# Mutating a minibinder against a DinB superfamily protein

The target is a DinB superfamily protein.

Target sequence: MTIERHEPATTAGERTMLEGWLEYHRQTLAWKCEGLTDAQLRTASVEPSELSLMGLVRHMAEVERGWFRKVLAAEDSDPIYYTEEDPDGEFHLSETDTWEEAYATWQAEIECARRNAARFGLDDISEGKHRRTGERFNLRWIYTHMIEEYARHNGHADLVRERVDGATGD

Starting binder sequence: GSSSAEDDKKNAEIIRERVRSIAENEEMSDAEALAMRFQAERLAKKYKGGNPEAAAEALASLFSIKDEADKKPILPLVEQVLSN

Co-folded model of the target and the binder:
Amino acid sequence: MTIERHEPATTAGERTMLEGWLEYHRQTLAWKCEGLTDAQLRTASVEPSELSLMGLVRHMAEVERGWFRKVLAAEDSDPIYYTEEDPDGEFHLSETDTWEEAYATWQAEIECARRNAARFGLDDISEGKHRRTGERFNLRWIYTHMIEEYARHNGHADLVRERVDGATGD
Amino acid sequence: GSSSAEDDKKNAEIIRERVRSIAENEEMSDAEALAMRFQAERLAKKYKGGNPEAAAEALASLFSIKDEADKKPILPLVEQVLSN
């Protein structure tokens, strides 16, 4: 494995601990995708689920983008992979969709997320609103939700990966 | 689109080269530049034979490029690819 995972600090201020857990989970998803071919990364190995490792990475790029661009920073940013006509588009891979693209896109969204989050304190309210509810959220809430999103989907990635090649570990 | 696979590959290469130049001039991070190159390739396929302004706006939106001066190099790039 070439992905280095950094355990969160066990004694630190709240922001450092939240960021540490989020980074650990970002690294864990990347780690779960290592050492696989494109064909393996595309495989929805736990039928009837459409979840694949590549799909999960595309999904997390959208989740990063929605919370850190649209909600936190009020950026007018459209989804990358899904549409009104295909709301699960991140899991519907075409022959020309590649791992290299999905990984690069996800890394770029993470970098933007870090840049946008750096402008806010934990109690600062988002500049944008949730599309459906009109609610605003502070950065503490967004960080906490991102950790929850990643923990859930890393659990999915564990099972998908195990069915693909037998590798385990959390 | 209905263009040949060879036209699609050539158009994608043109987009990749132009995006690299933009990334160097805008001092984008390596990750942002790489993602822009790949998304430009996806947009070349999606908007092949279509509206170049829509493709340019989609690419700008993906990378949060809002200033019209910063968008300026994107439209000619996309127009070149979409016109075949």

Every structure and every effect on binding described here comes from computation, not from an experiment.

## Candidate 1: Arg42Trp

The predicted grip of the Arg42Trp variant on the target loosens relative to the starting design. Arg42, on binder helix 2, rests against target Tyr81 and forms a salt bridge with target Asp97. With tryptophan, the binder has no reliable placement, perhaps because a rigid, neutral ring cannot replace a flexible cation beside an acidic surface. Arg42 stays.

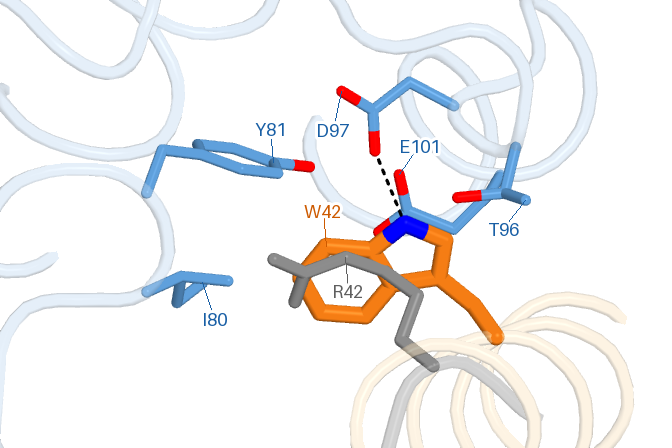
Arg42Trp, with the old side chain in gray, the new one in orange, and target Ile80, Tyr81, Asp97 and Glu101 in blue. Only one of the repeated predictions is pictured each time, with dashes for its possible hydrogen bonds; the text goes by what most predictions agree on, which may be fewer bonds.

## Candidate 2: Ala35Leu

The binder with Ala35Leu is expected to bind less avidly than the starting design. Ala35, also on binder helix 2, sits against target Ala104, whereas the leucine variant docks uncertainly. Facing alanines let helices approach closely, and leucine probably needs more room than is available. Ala35 stays.

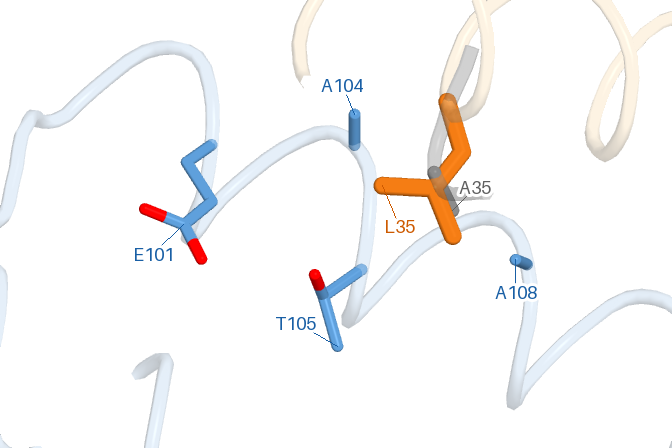
Ala35Leu with target Glu101, Ala104, Thr105 and Ala108.

## Candidate 3: Ser64Asn

For Ser64Asn, the computed binding call is a large improvement over the starting design. In a binder loop, Ser64 hydrogen-bonds to target Arg69 and Glu75; asparagine simply lies against that glutamate. Losing hydrogen bonds would ordinarily be a cost, so the contacts do not explain the gain. Ser64Asn is carried forward.

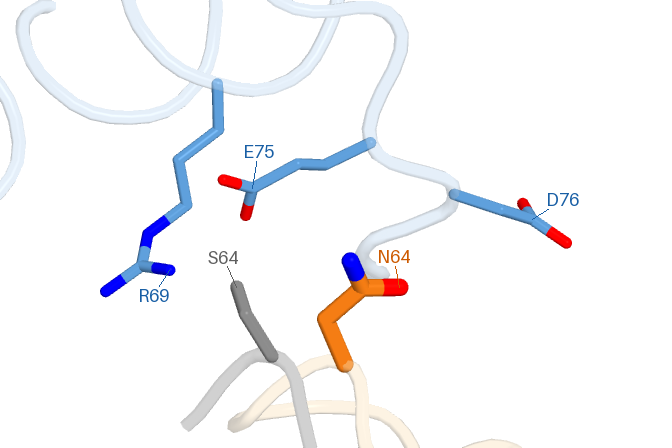
Ser64Asn beside target Arg69, Glu75 and Asp76.

## Candidate 4: Ser2Gly + Phe38Leu

With Ser2Gly + Phe38Leu, the modelled grip tightens relative to the best design so far. Binder loop position 2 makes no lasting target contact in either form. On helix 2, Leu38 keeps phenylalanine's contacts with target Glu100 and Glu101 but not Ala104, while binder Arg42 gains contact with target Glu101. The smaller side chain may let the helix settle better, although neither mutation is tested alone. Both are kept.

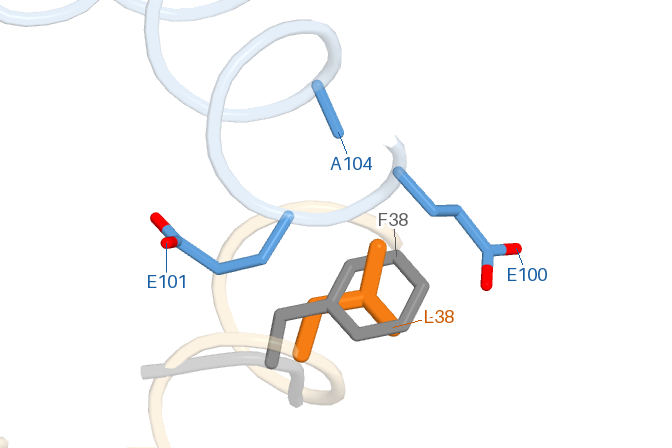
Phe38Leu with target Glu100, Glu101 and Ala104.

## Candidate 5: Leu38Asp + Val81Leu

Leu38Asp + Val81Leu is predicted to bind far less avidly than the best design so far. Binder Leu38 lies against target Glu100 and Glu101, while Val81, on binder helix 4, has no stable target contact. The variant finds no dependable pose. Repulsion between aspartate and the glutamates is a plausible cause, but the pairing leaves that unproven. Both mutations are dropped.

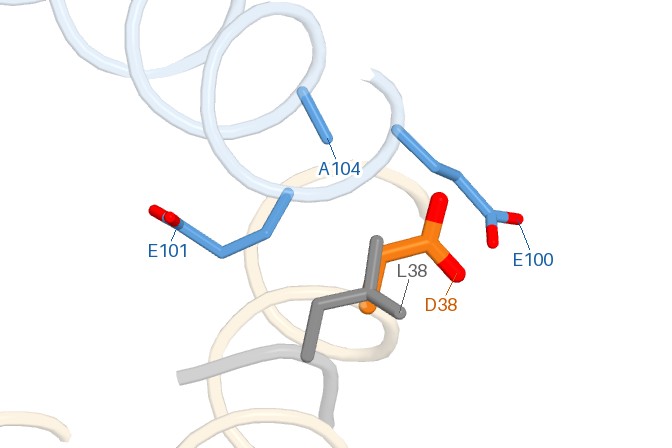
Leu38Asp laid onto the earlier design's pose, with target Glu100, Glu101 and Ala104.

## Candidate 6: Leu38Asn + Gln39Lys

The call on Leu38Asn + Gln39Lys is much weaker predicted binding than the best design so far. Next to binder Leu38, Gln39 hydrogen-bonds to target Glu101 and Thr105; after mutation, the binding mode is uncertain. Asparagine offers less nonpolar surface than leucine, and lysine, despite its complementary charge, cannot accept hydrogen bonds as glutamine does. Either could matter, and neither is kept.

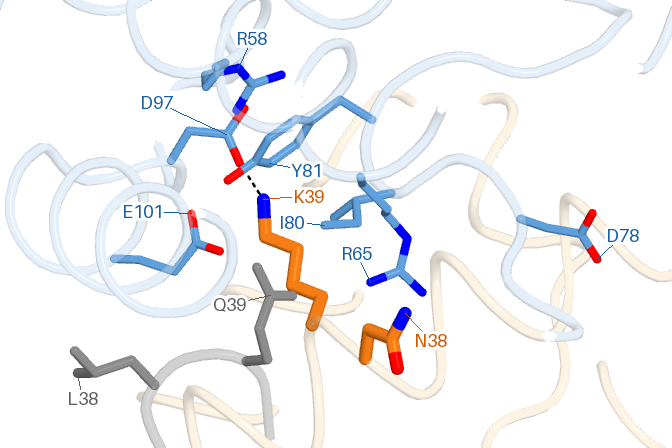
Leu38Asn + Gln39Lys with target residues including Ile80, Tyr81, Asp97 and Glu101.

## Candidate 7: Leu34Ser + Leu38Pro

The computed grip of Leu34Ser + Leu38Pro is far looser than that of the best design so far. On binder helix 2, Leu34 covers target Ala104 and Leu38 meets target Glu100 and Glu101. The variant cannot be placed with confidence. Serine removes hydrophobic surface and proline may distort the helix, but their effects are not separated. Both leucines stay.

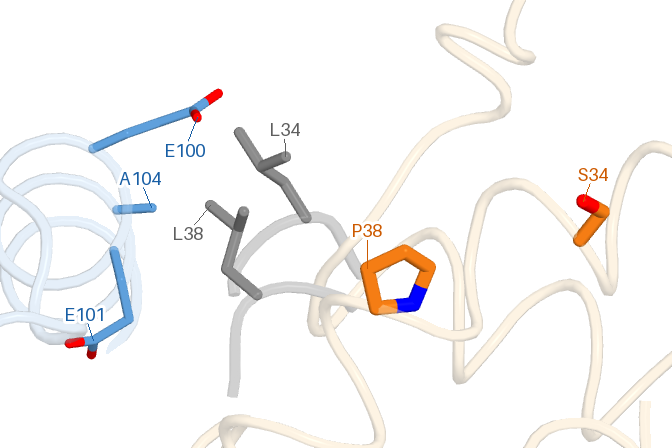
Leu34Ser + Leu38Pro overlaid on the earlier design's pose, with target Glu100, Glu101 and Ala104.

## Candidate 8: Asn64His

The binder with Asn64His is expected to bind much less avidly than the best design so far. There, binder Asn64 only grazes target Glu75 and Asp76. Histidine hydrogen-bonds to target Arg69 and lies against it, Glu75 and Ser77, while binder Gln39 gains a hydrogen bond to target Tyr81. These richer contacts leave the loss unexplained. Asn64 stays.

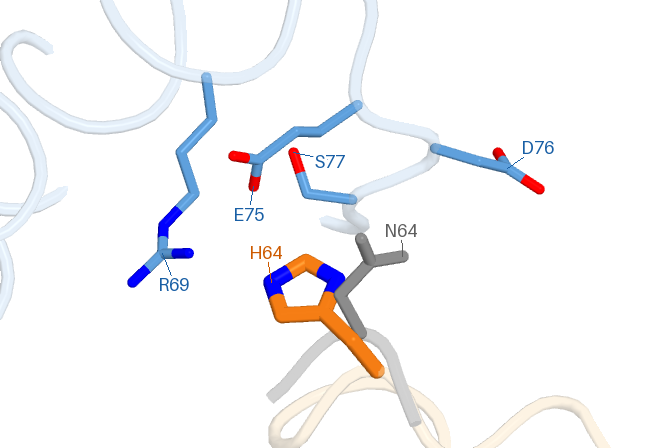
Asn64His among target Arg69, Glu75, Asp76 and Ser77.

## Candidate 9: Leu62His

For Leu62His, predicted binding falls far below the best design so far. Leu62, on binder helix 3, nestles against target Ile80 and makes a backbone hydrogen bond to target Arg65. Histidine yields no trustworthy pose. It has the same backbone groups, so the likelier problem is a polar ring replacing a hydrophobic partner for isoleucine. Leu62 stays.

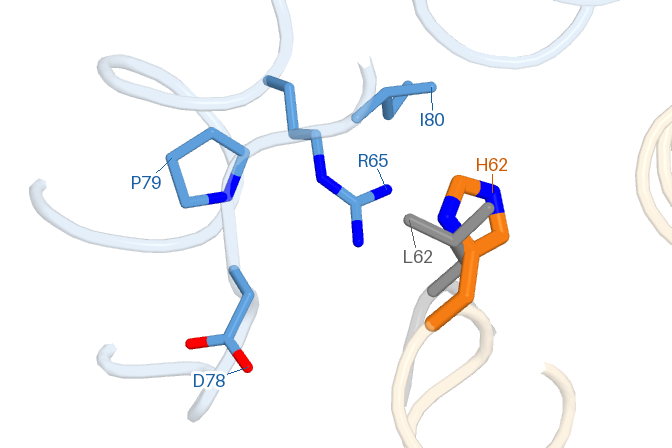
Leu62His with target Arg65, Asp78, Pro79 and Ile80.

## Candidate 10: Arg42Glu

Arg42Glu sharply loosens the modelled grip. In the best design so far, binder Arg42 hydrogen-bonds to the backbone of target Ile80 and lies along target Tyr81 and Glu101. Glutamate leaves the docking unresolved. It cannot donate that hydrogen bond, and the target's nearby acidic residues probably repel it. The mutation is dropped.

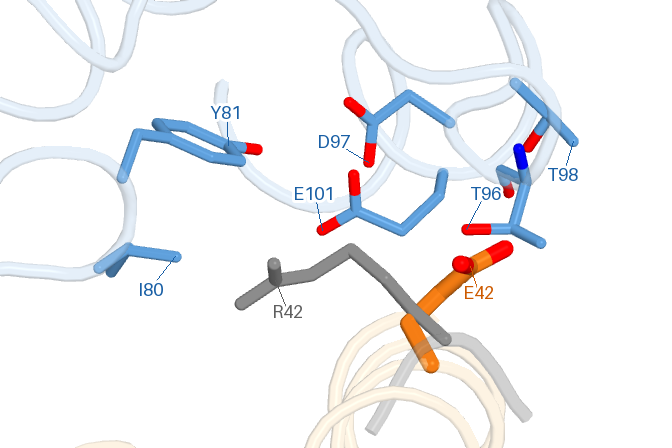
Arg42Glu with target Ile80, Tyr81, Asp97 and Glu101.

## Candidate 11: Leu38Phe + Gln39Asp

Leu38Phe + Gln39Asp is predicted to bind far less avidly than the best design so far. The original binder pair engages target Glu100, Glu101 and Thr105; the new pair gives no settled pose. Phenylalanine is tolerated in earlier designs, so suspicion falls on the short, acidic Asp39 facing target Glu101, though it is not tested alone. Neither mutation is kept.

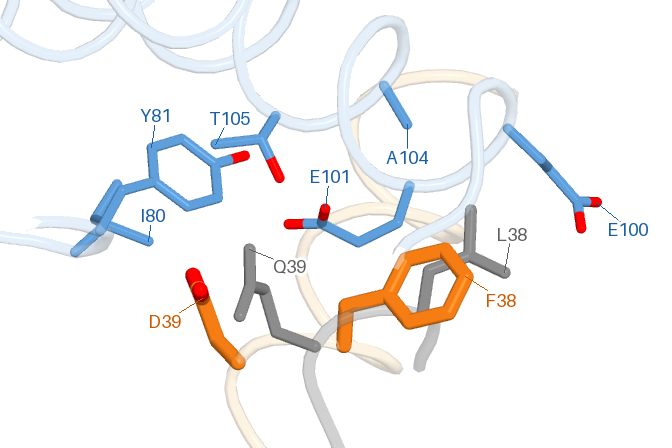
Leu38Phe + Gln39Asp with target Glu100, Glu101, Ala104 and Thr105.

## Candidate 12: Ala31Val

For Ala31Val, the computed binding call is an improvement on the best design so far. Ala31, early in binder helix 2, only brushes target Ala108 and Glu111. Valine packs against both and against target Gln107, suggesting that its added methyl groups fill spare room between the helices. Ala31Val is carried forward.

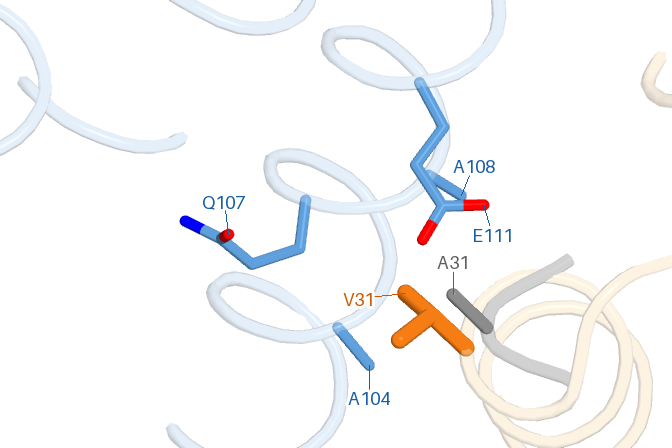
Ala31Val with target Ala104, Gln107, Ala108 and Glu111.

## Candidate 13: Arg42Met

The predicted grip of Arg42Met is much looser than that of the best design so far. Binder Arg42's contacts with target Ile80, Tyr81 and Glu101 give way to an uncertain placement. Methionine is long and flexible too, which suggests that arginine's charge or hydrogen bonding matters beyond its reach. Arg42 stays.

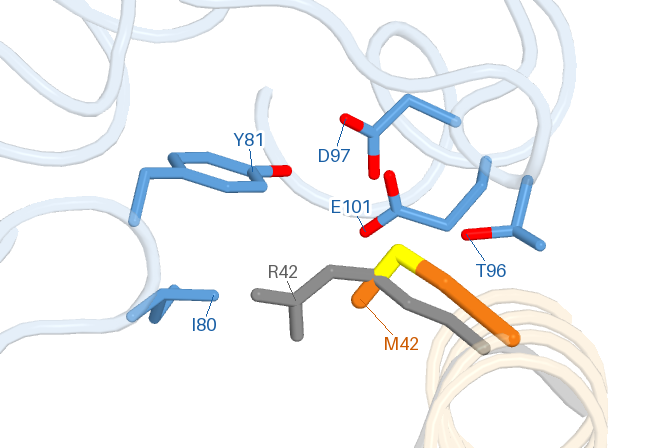
Arg42Met beside target Ile80, Tyr81, Asp97 and Glu101.

## Candidate 14: Val31Ala + Gln39Leu

The binder with Val31Ala + Gln39Leu is expected to bind far less avidly than the best design so far. No clear pose emerges. Reverting binder position 31 gives up valine's packing and makes this candidate 4 plus Gln39Leu alone. That comparison ties the lost pose to leucine, presumably because its side chain cannot hydrogen-bond to target Glu101 and Thr105. Both mutations are dropped.

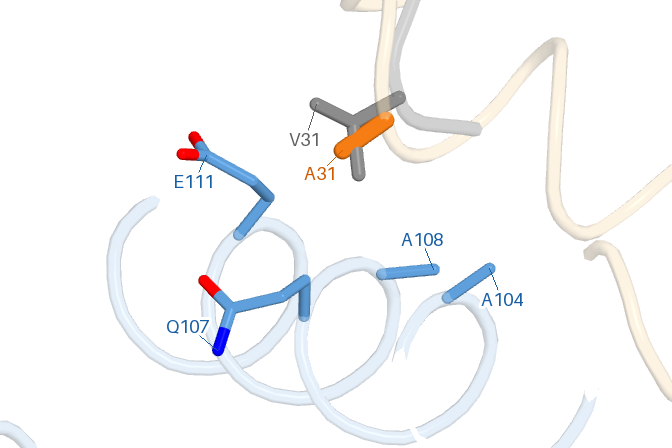
Val31Ala with target Ala104, Gln107, Ala108 and Glu111.

## Candidate 15: Leu38Ile

The call on Leu38Ile is a large drop in predicted binding from the best design so far. Isoleucine still meets target Glu100 and Glu101, but binder Ser29 loses its hydrogen bond to target Glu111, and binder Leu34 leaves target Ala104. Binder Glu32 now packs against target Glu111 without the earlier close approach of like charges. Branching nearer the backbone may shift how the whole helix sits. Leu38 stays.

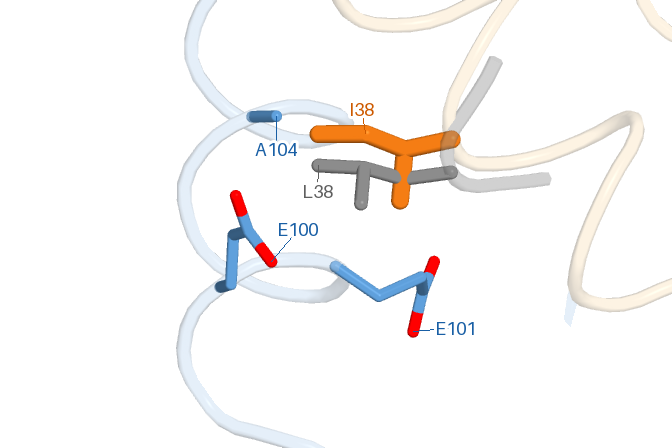
Leu38Ile beside target Glu100, Glu101 and Ala104.

## Candidate 16: Val31Tyr + Arg42Thr

With Val31Tyr + Arg42Thr, the modelled grip loosens greatly against the best design so far. Binder Val31 fits against target Gln107, Ala108 and Glu111, and binder Arg42 reaches target Ile80; the variant has no convincing placement. Tyrosine may be too bulky and threonine too short, but their shares are unknown. Neither is kept.

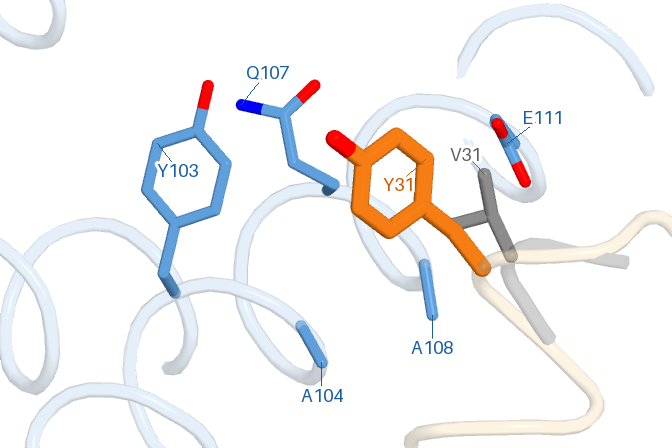
Val31Tyr with target Tyr103, Ala104, Gln107, Ala108 and Glu111.

## Candidate 17: Glu32Asp + Leu62Glu

Glu32Asp + Leu62Glu is predicted to bind much less avidly than the best design so far. Glu32, on binder helix 2, touches target Ala108 and forms a salt bridge with target Arg115, despite the like charge of target Glu111 nearby. The variant docks unreliably. Aspartate may fall short of that bridge, glutamate may spoil binder Leu62's hydrophobic contact with target Ile80, or both. The pair is dropped.

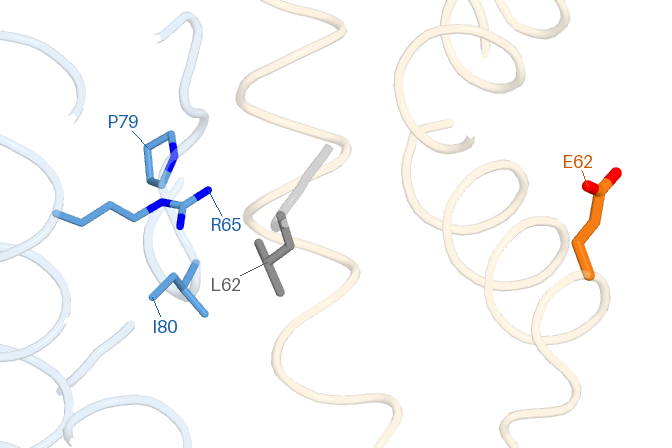
Leu62Glu placed on the earlier design's pose, with target Arg65, Pro79 and Ile80.

## Candidate 18: Ala35Gly

For Ala35Gly, computed binding is greatly weakened relative to the best design so far. Binder Ala35 presses on target Ala104, whereas glycine only skims target Ala104, Thr105 and Ala108. Binder Lys45 loses contact with target Thr96, and binder Glu32 gains packing against target Glu111. Removing the methyl group probably leaves a gap and may destabilize the helix. Ala35 stays.

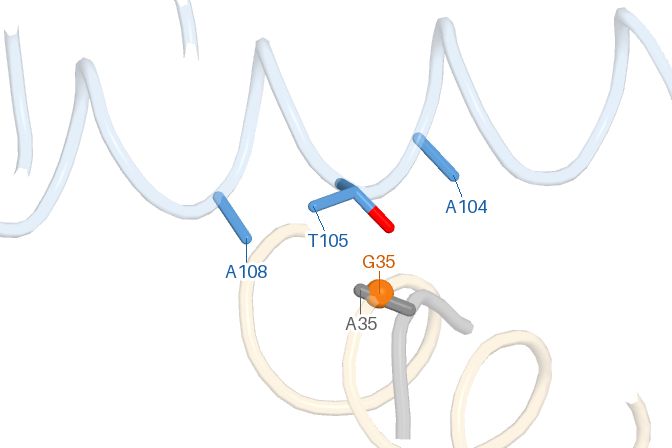
Ala35Gly with target Ala104, Thr105 and Ala108.

## The final design

Candidate 12 is the best overall. It carries Ser2Gly + Ala31Val + Phe38Leu + Ser64Asn and is predicted to bind far better than the starting design, with a confidently modelled interface.

Final sequence: GGSSAEDDKKNAEIIRERVRSIAENEEMSDVEALAMRLQAERLAKKYKGGNPEAAAEALASLFNIKDEADKKPILPLVEQVLSN

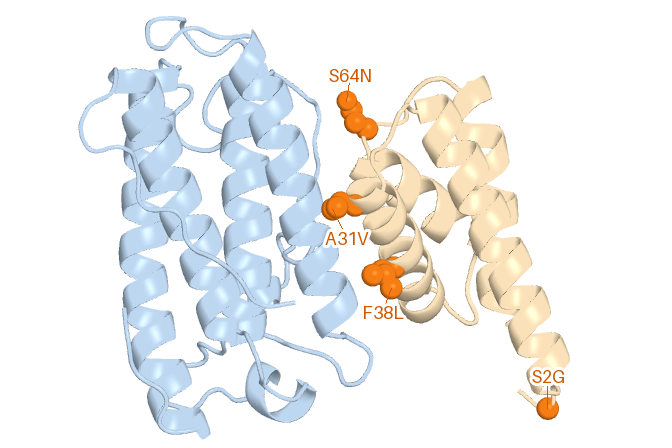
The final complex, with the target in pale blue, the binder in pale orange, and side chains that differ from the start as orange spheres.

## What this target wants from a binder

The predictions favor binder helix 2 lying closely along the target helix that carries Glu100 through Arg115, with carefully sized nonpolar side chains. Valine is preferred to alanine at binder position 31, and alanine to either glycine or leucine at 35. The best design has leucine at 34 and 38, and at 38 even isoleucine fares much worse.

Around this core, the favored polar residues are binder Gln39, bonding to target Glu101 and Thr105, and binder Arg42, reaching the backbone of target Ile80. The final model also pairs binder Ser29, Glu32, Lys45 and Ser61 with target Glu111, Arg115, Thr96 and Asp78, respectively, though none is mutated alone. Beyond helix 2, the predictions favor hydrophobic leucine at binder position 62, against target Ile80, and asparagine at binder position 64, for reasons its sparse contacts do not reveal.

They disfavor replacing binder Arg42 with neutral or acidic residues, removing the hydrogen bonds of Gln39, and making position 62 polar. Acidic residues at binder positions 38 or 39 and proline within helix 2 also look unfavorable, though that evidence comes only from paired mutations.